Mutating a minibinder against a Deinococcus CheW-like protein

The target is a CheW-like domain-containing protein from Deinococcus.

Target sequence, possibly a single domain of the protein: MADFAAVQPRPLLLFRCGGRLLALPANLSRQVVPMGTLSPLPGSAGTLLGLAPAAGRAVPVVDLASVLGMDLGGAPSPDDLDGAASTLALITEQSGEFLALPASEVLGVLSSEQPEPTGDAPLGQPVRFGGYGEGQMLHLAALQQLVAQRLVPA

Starting binder sequence: SIKDTKEFKELKKSFLPLVYEDIKEVGDEEKLKEGMRKSKKFLFKLMVKNSKDKKKVKKYLDLIFDVMKDIIEEYFKNN

Co-folded model of the target and the binder:
Amino acid sequence: MADFAAVQPRPLLLFRCGGRLLALPANLSRQVVPMGTLSPLPGSAGTLLGLAPAAGRAVPVVDLASVLGMDLGGAPSPDDLDGAASTLALITEQSGEFLALPASEVLGVLSSEQPEPTGDAPLGQPVRFGGYGEGQMLHLAALQQLVAQRLVPA
Amino acid sequence: SIKDTKEFKELKKSFLPLVYEDIKEVGDEEKLKEGMRKSKKFLFKLMVKNSKDKKKVKKYLDLIFDVMKDIIEEYFKNN
Repeated sequence: MADFAAVQPRPLLLFRCGGRLLALPANLSRQVVPMGTLSPLPGSAGTLLGLAPAAGRAVPVVDLASVLGMDLGGAPSPDDLDGAASTLALITEQSGEFLALPASEVLGVLSSEQPEPTGDAPLGQPVRFGGYGEGQMLHLAALQQLVAQRLVPA
Repeated sequence: SIKDTKEFKELKKSFLPLVYEDIKEVGDEEKLKEGMRKSKKFLFKLMVKNSKDKKKVKKYLDLIFDVMKDIIEEYFKNN
């Protein structure tokens, strides 16, 4: 029973933030919108880029480059550019809480493959996506918890 | 008035296309306003917990949500 259910692949939404290849379960994504100028959150620097209107709300936009860089020991990826290169925002929702993830490219839905773990990290598990290469599977709940702890206006 | 400040005008310009996307998706002024009210309450609770300065939190969120409300009300008045 549990063994069969545990091996069923879950569809993943695959995207890039700067040079990072990232994924989360596709059912947690609501929409992709253009990234506009954000309402600044200078007291949340290093965690949040700001707030943006989306889904009838003001949604925090996570500084993925910074939080994932710190999570992996501070070393940037070779192609790492910060959120200035991200022209899109991926709007996510889990348990009634909304976050936006900056994206430079949305690659599509990966339905038939479970990525191979290559490490462990609290905010995003390092994995190998078969035909796409090395990346991270995001832990959206962990990102939500981090945002809740760091959300301040100044 | 707050609508005449540079800060309000600049934020309105940058938020306009995204709020228009919400208007197209939802199509109902009262549903949009209810979602904004819930969002503001949620954000206030989190920010006050982290900031301890309720006046600064309120001022920041009032600006954001007054801009969003202004865009929504203007759209439904003219359409």

All structures and changes in binding described here are computed predictions, not measurements.

The first mutant of the binder, S39W+M68Q, scores far below the starting design, which serves as the initial reference. Binder S39, in helix 2, lies against target R57 and hydrogen-bonds to the backbone of target A58, while binder M68, in helix 3, touches target P53. The mutant cannot be placed reliably. Tryptophan may be too bulky for the serine's site, but the effects of the two mutations cannot be separated.

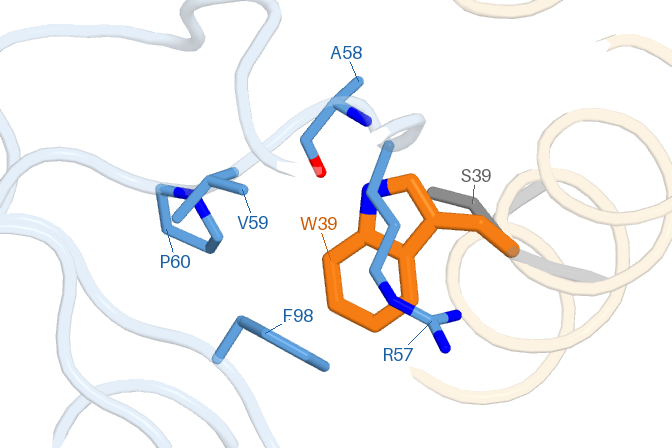
S39W laid onto the earlier pose near target R57, A58 and F98, with the old side chain gray, the new one orange and target residues blue. In every panel, a dashed line is a polar contact in that particular model; the text counts only contacts that most of the models share.

K38E+F42K, both in helix 2, is expected to help. Binder position 38, previously without a steady partner, now forms a salt bridge with target R57. Lysine at 42 replaces packing against target E97 with a salt bridge to it, and hydrogen-bonds to the backbone of target G96. Charge complementarity plausibly explains the gain, and the pair is carried forward in the new reference.

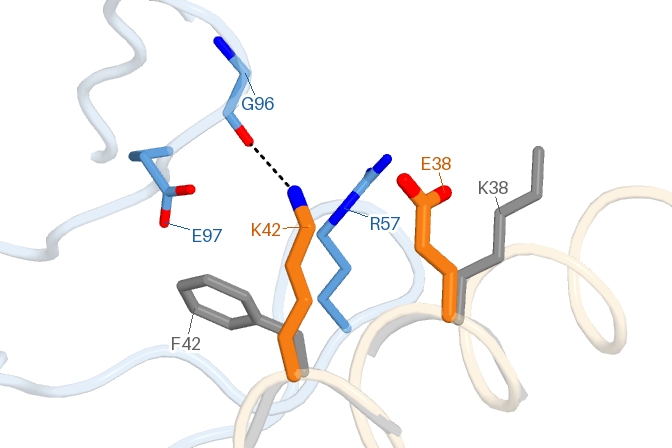
F42K and K38E with target R57, G96 and E97.

L32S+F65I scores below this reference. Binder position 32 only grazes target G56 with either side chain, whereas isoleucine at 65 loses most of the phenylalanine's contact with target A58. The pose shifts, and binder M36 gives up its backbone hydrogen bond with target G56. The larger hydrophobic residues may help seat the helices.

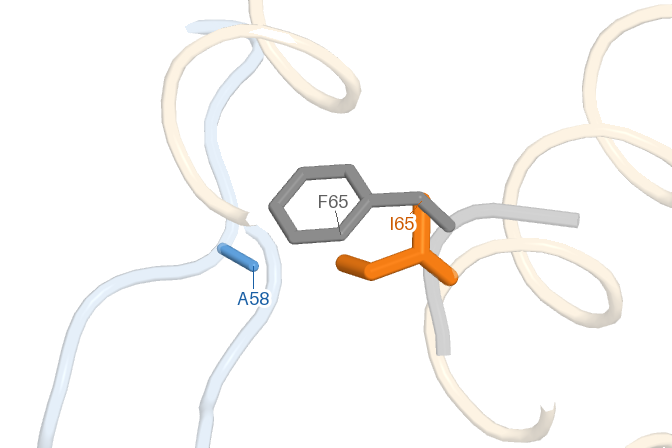
F65I beside target A58.

N50Q+K56D+Y60S is expected to hurt badly. In the reference, binder N50 hydrogen-bonds to the target backbone at A148 and L151, and binder K56 does so at A154. Binder Y60 hydrogen-bonds to target S39 and P40 while resting against target L41, L51, P153 and A154. No dependable pose emerges, perhaps because several anchors change together.

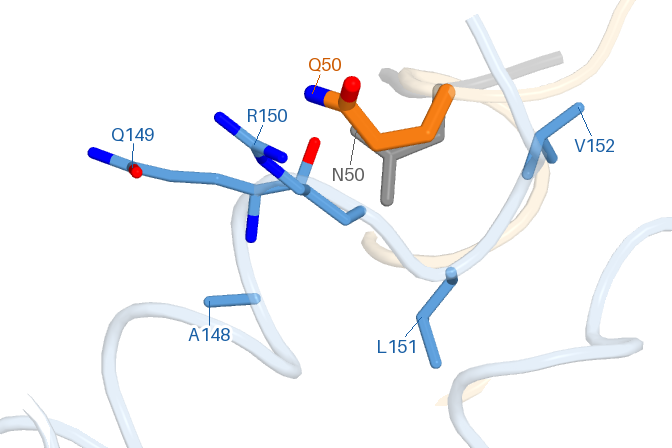
N50Q with target residues A148 to V152.

F15L+Y60K falls far below the reference. Leucine at binder position 15 still touches target P53. Lysine at 60 keeps a hydrogen bond to target S39 and reaches target P42, but loses the tyrosine's other contacts. A charged group may suit this largely nonpolar patch poorly.

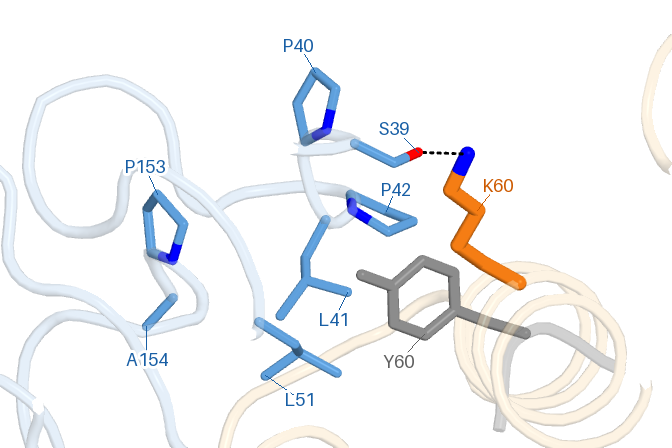
Y60K among target S39, L41, P42, L51 and P153.

With L46F+F65N, predicted binding is hurt severely. Binder L46 normally rests on target A148 and L151, and binder F65 on target A58. The mutant's placement is uncertain, so crowding at 46 and lost hydrophobic contact at 65 remain conjectures.

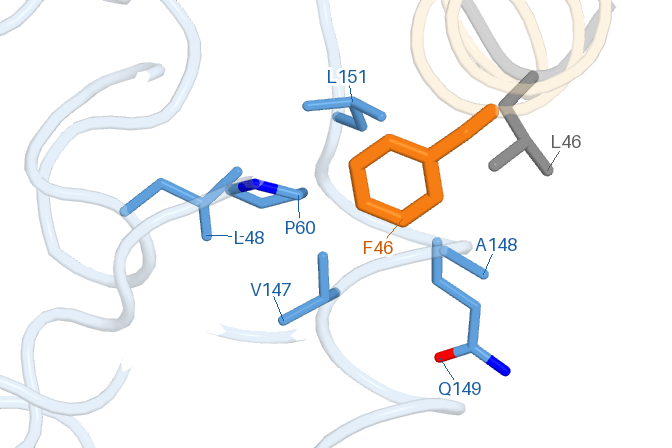
L46F laid onto the earlier pose near target V147, A148 and L151.

K56W+M68V also scores far below the reference and yields no reliable complex. It alters binder K56, which touches target P153 and hydrogen-bonds to the backbone of target A154, and binder M68, which reaches target P53 and R57. Valine is shorter than methionine and less suited to a helix, which may contribute.

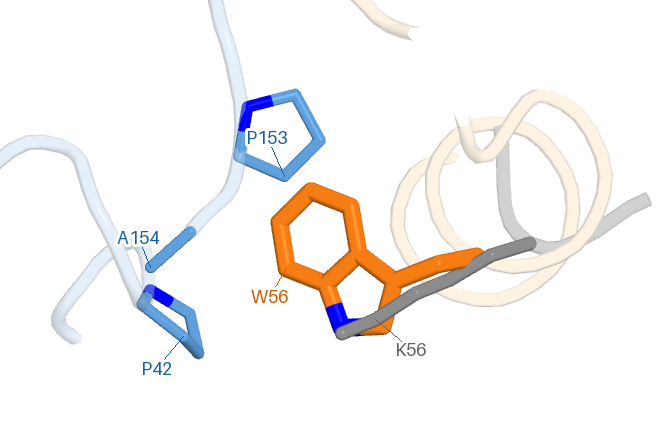
K56W with target P42, P153 and A154.

D22N+Y60M scores above the reference and replaces it. Aspartate at binder position 22 hydrogen-bonds to the target backbone at A55 and G56; asparagine does so at A54, G56 and R57. Its amide can both donate and accept hydrogen bonds, which probably suits this loop. Methionine at 60 trades the tyrosine's network for nonpolar contact with target P42. The pose also shifts, taking binder F15 from target P53 to P40, and neither mutation can be credited alone.

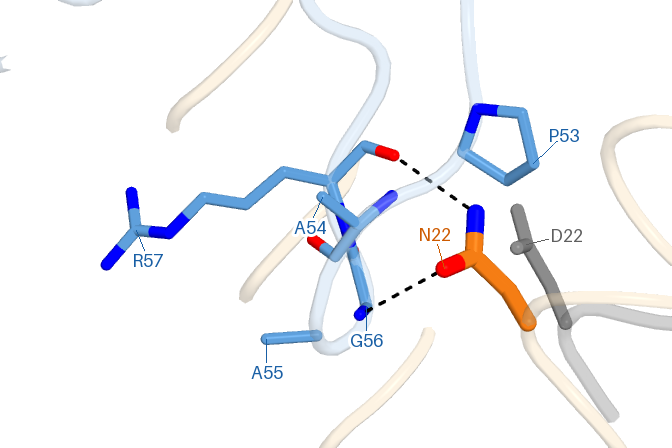
D22N with target P53 to R57, the old binder laid onto the new pose.

S14F+N22E+E25M is expected to hurt greatly. All three sit in helix 1, where binder S14 meets target S39 and P40, and binder N22 and E25 hydrogen-bond to the target backbone from A54 to R57. The mutant has no trustworthy pose, possibly because glutamate lacks the amide's donor and methionine cannot replace a polar contact.

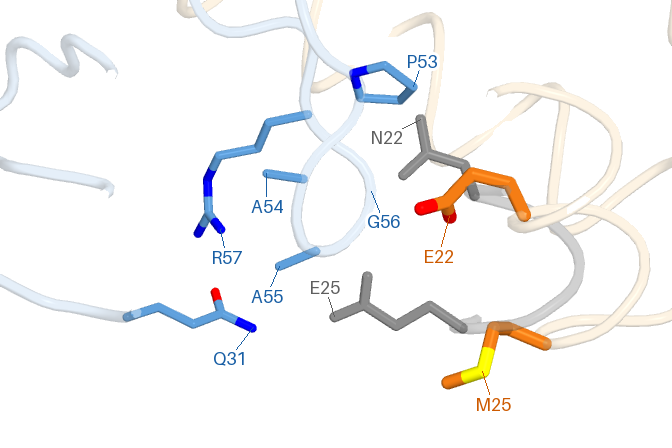
N22E and E25M near target Q31 and P53 to R57.

K42F+D53N+L63K is expected to help. Lysine at binder position 42 now contacts target G96 and F98, without its earlier salt bridge. The restored phenylalanine lies against target P60, E97, L99 and Q144, suggesting that the shifted pose offers a ring a better site. Binder M36 also recovers its backbone hydrogen bond with target G56. Binder positions 53 and 63 have no steady target contact before or after, though they could act indirectly. All three mutations enter the reference.

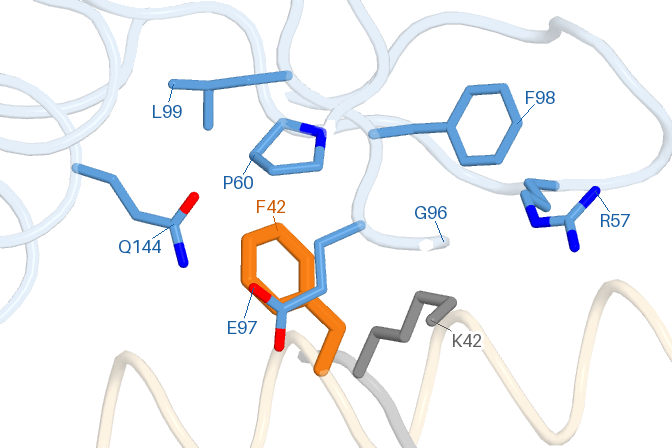
K42F with target P60, G96, E97, F98, L99 and Q144.

L32S+E38P scores far below the updated reference. Serine loses the contact of binder L32 with target G56, and the backbone bond from binder M36 to that glycine disappears. Binder position 38 only brushes target R57 before and after, so any harm from proline more likely comes from disturbing helix 2.

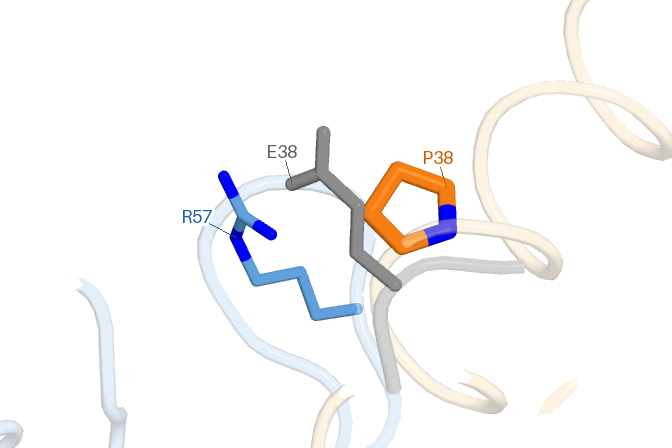
E38P beside target R57.

For F15W+L43G, the result is again far below the reference. Tryptophan at binder position 15 keeps target S39 and L51 but loses target P40. Glycine removes the side chain with which binder L43 covers target L51 and P60, and may loosen the helix; neighboring binder F42 loses target L99 and Q144.

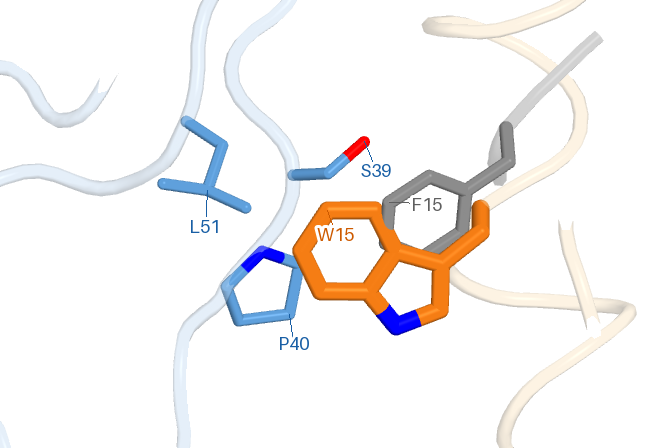
F15W with target S39, P40 and L51.

F15L+V26P+F42W is expected to hurt severely. Of the target residues under binder F15, leucine retains only a faint contact with S39. Tryptophan at 42 keeps target E97 and hydrogen-bonds to the backbone of target F98, but leaves target P60, L99 and Q144. Proline at 26 may distort the end of helix 1, where binder E25 loses its hydrogen bond to target A55.

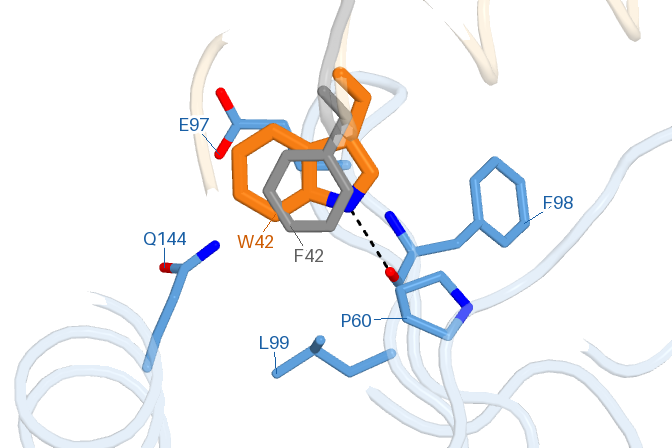
F42W with target P60, E97, F98, L99 and Q144.

F15E+L18V+L43R lands far below the reference. Binder F15, L18 and L43 all converge on target L51, with L18 also covering target A52, P53 and A58. The mutant cannot be positioned with confidence. Placing two charges and a shorter side chain in this hydrophobic cluster probably disrupts it.

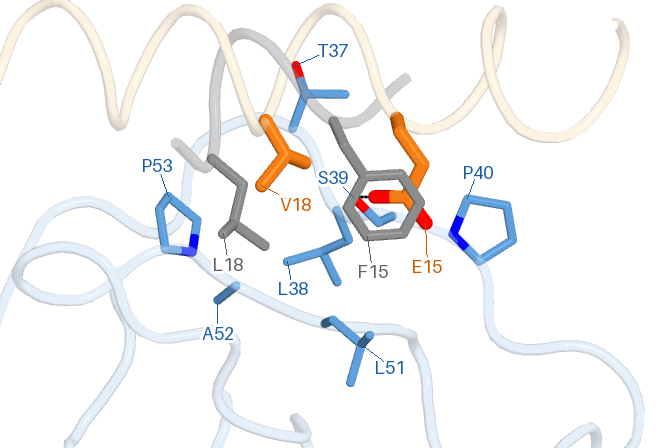
L18V and F15E near target S39, P40, L51, A52 and P53.

D28S+S39I is expected to hurt markedly. Binder position 28, in a loop, has no steady target contact in either form. Isoleucine at binder position 39 adds contact with target F98 but cannot make the serine's hydrogen bond to target A58, and the backbone bond between binder M36 and target G56 is lost. Together with S39W, this suggests a site for a small polar residue.

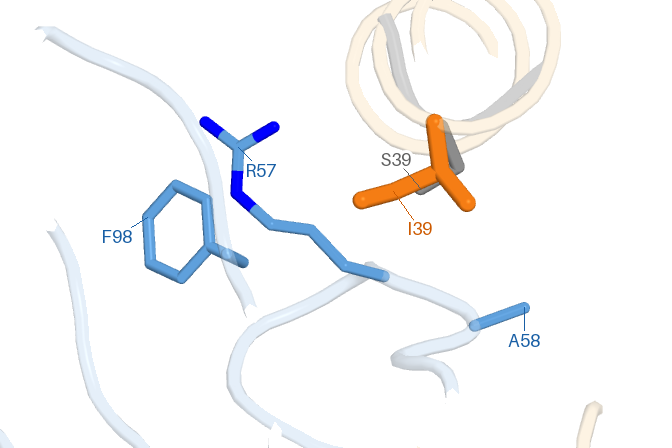
S39I with target R57, A58 and F98.

E38Y+K56F scores far below the reference. Where binder E38 only skims target R57, tyrosine lies against it and hydrogen-bonds to the target backbone at G96 and F98. However, phenylalanine at 56 loses the lysine's hold on target A154, binder F15 leaves target S39 and P40, and binder F42 leaves target E97. These losses may outweigh the new contacts.

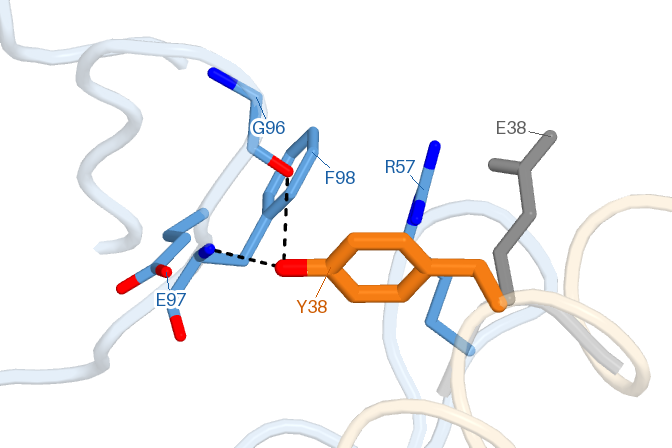
E38Y with target R57, G96, E97 and F98.

The best design overall is therefore the reference established by K42F+D53N+L63K. It scores far above the start and has a confidently predicted interface. Since position 42 returns to phenylalanine, its net change is D22N+K38E+D53N+Y60M+L63K.

Final binder sequence: SIKDTKEFKELKKSFLPLVYENIKEVGDEEKLKEGMRESKKFLFKLMVKNSKNKKKVKKMLDKIFDVMKDIIEEYFKNN

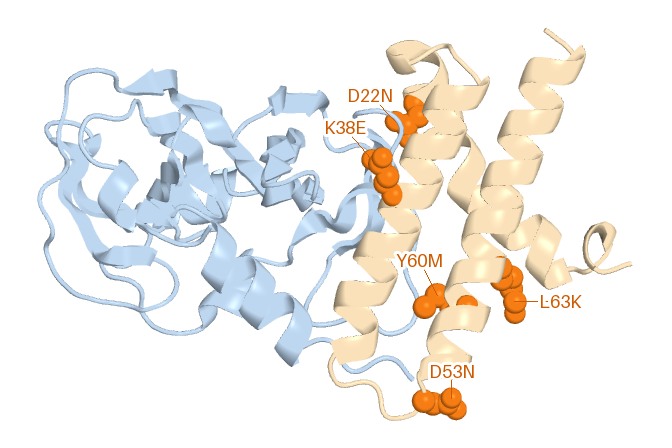
The final complex, with the target pale blue, the binder pale orange and side chains that differ from the start as orange spheres.

Because every mutant combines mutations, preferences at single positions are inferences. The predictions favor hydrophobic residues of matched size over the target surface around L51 and P60: phenylalanine at binder position 15, leucine at 18 and 43, and, in the final pose, phenylalanine at 42. Binder L32 and F65 add contact with target G56 and A58, respectively. At binder position 60, near target L41 and P42, designs with methionine or tyrosine fare better than those with serine or lysine.

Around this core, the predictions favor hydrogen bonds to the target backbone. Binder N22, E25, the small S39 and the main chain of M36 hold target A54 to A58, while binder N50 and K56 hold target Q149 and A154. They disfavor charges in the hydrophobic cluster, bulk at binder position 39, aromatics at 56, tryptophan at 15 or 42, proline or glycine in the contacting helices, and new contacts gained by giving up those that seat the final pose.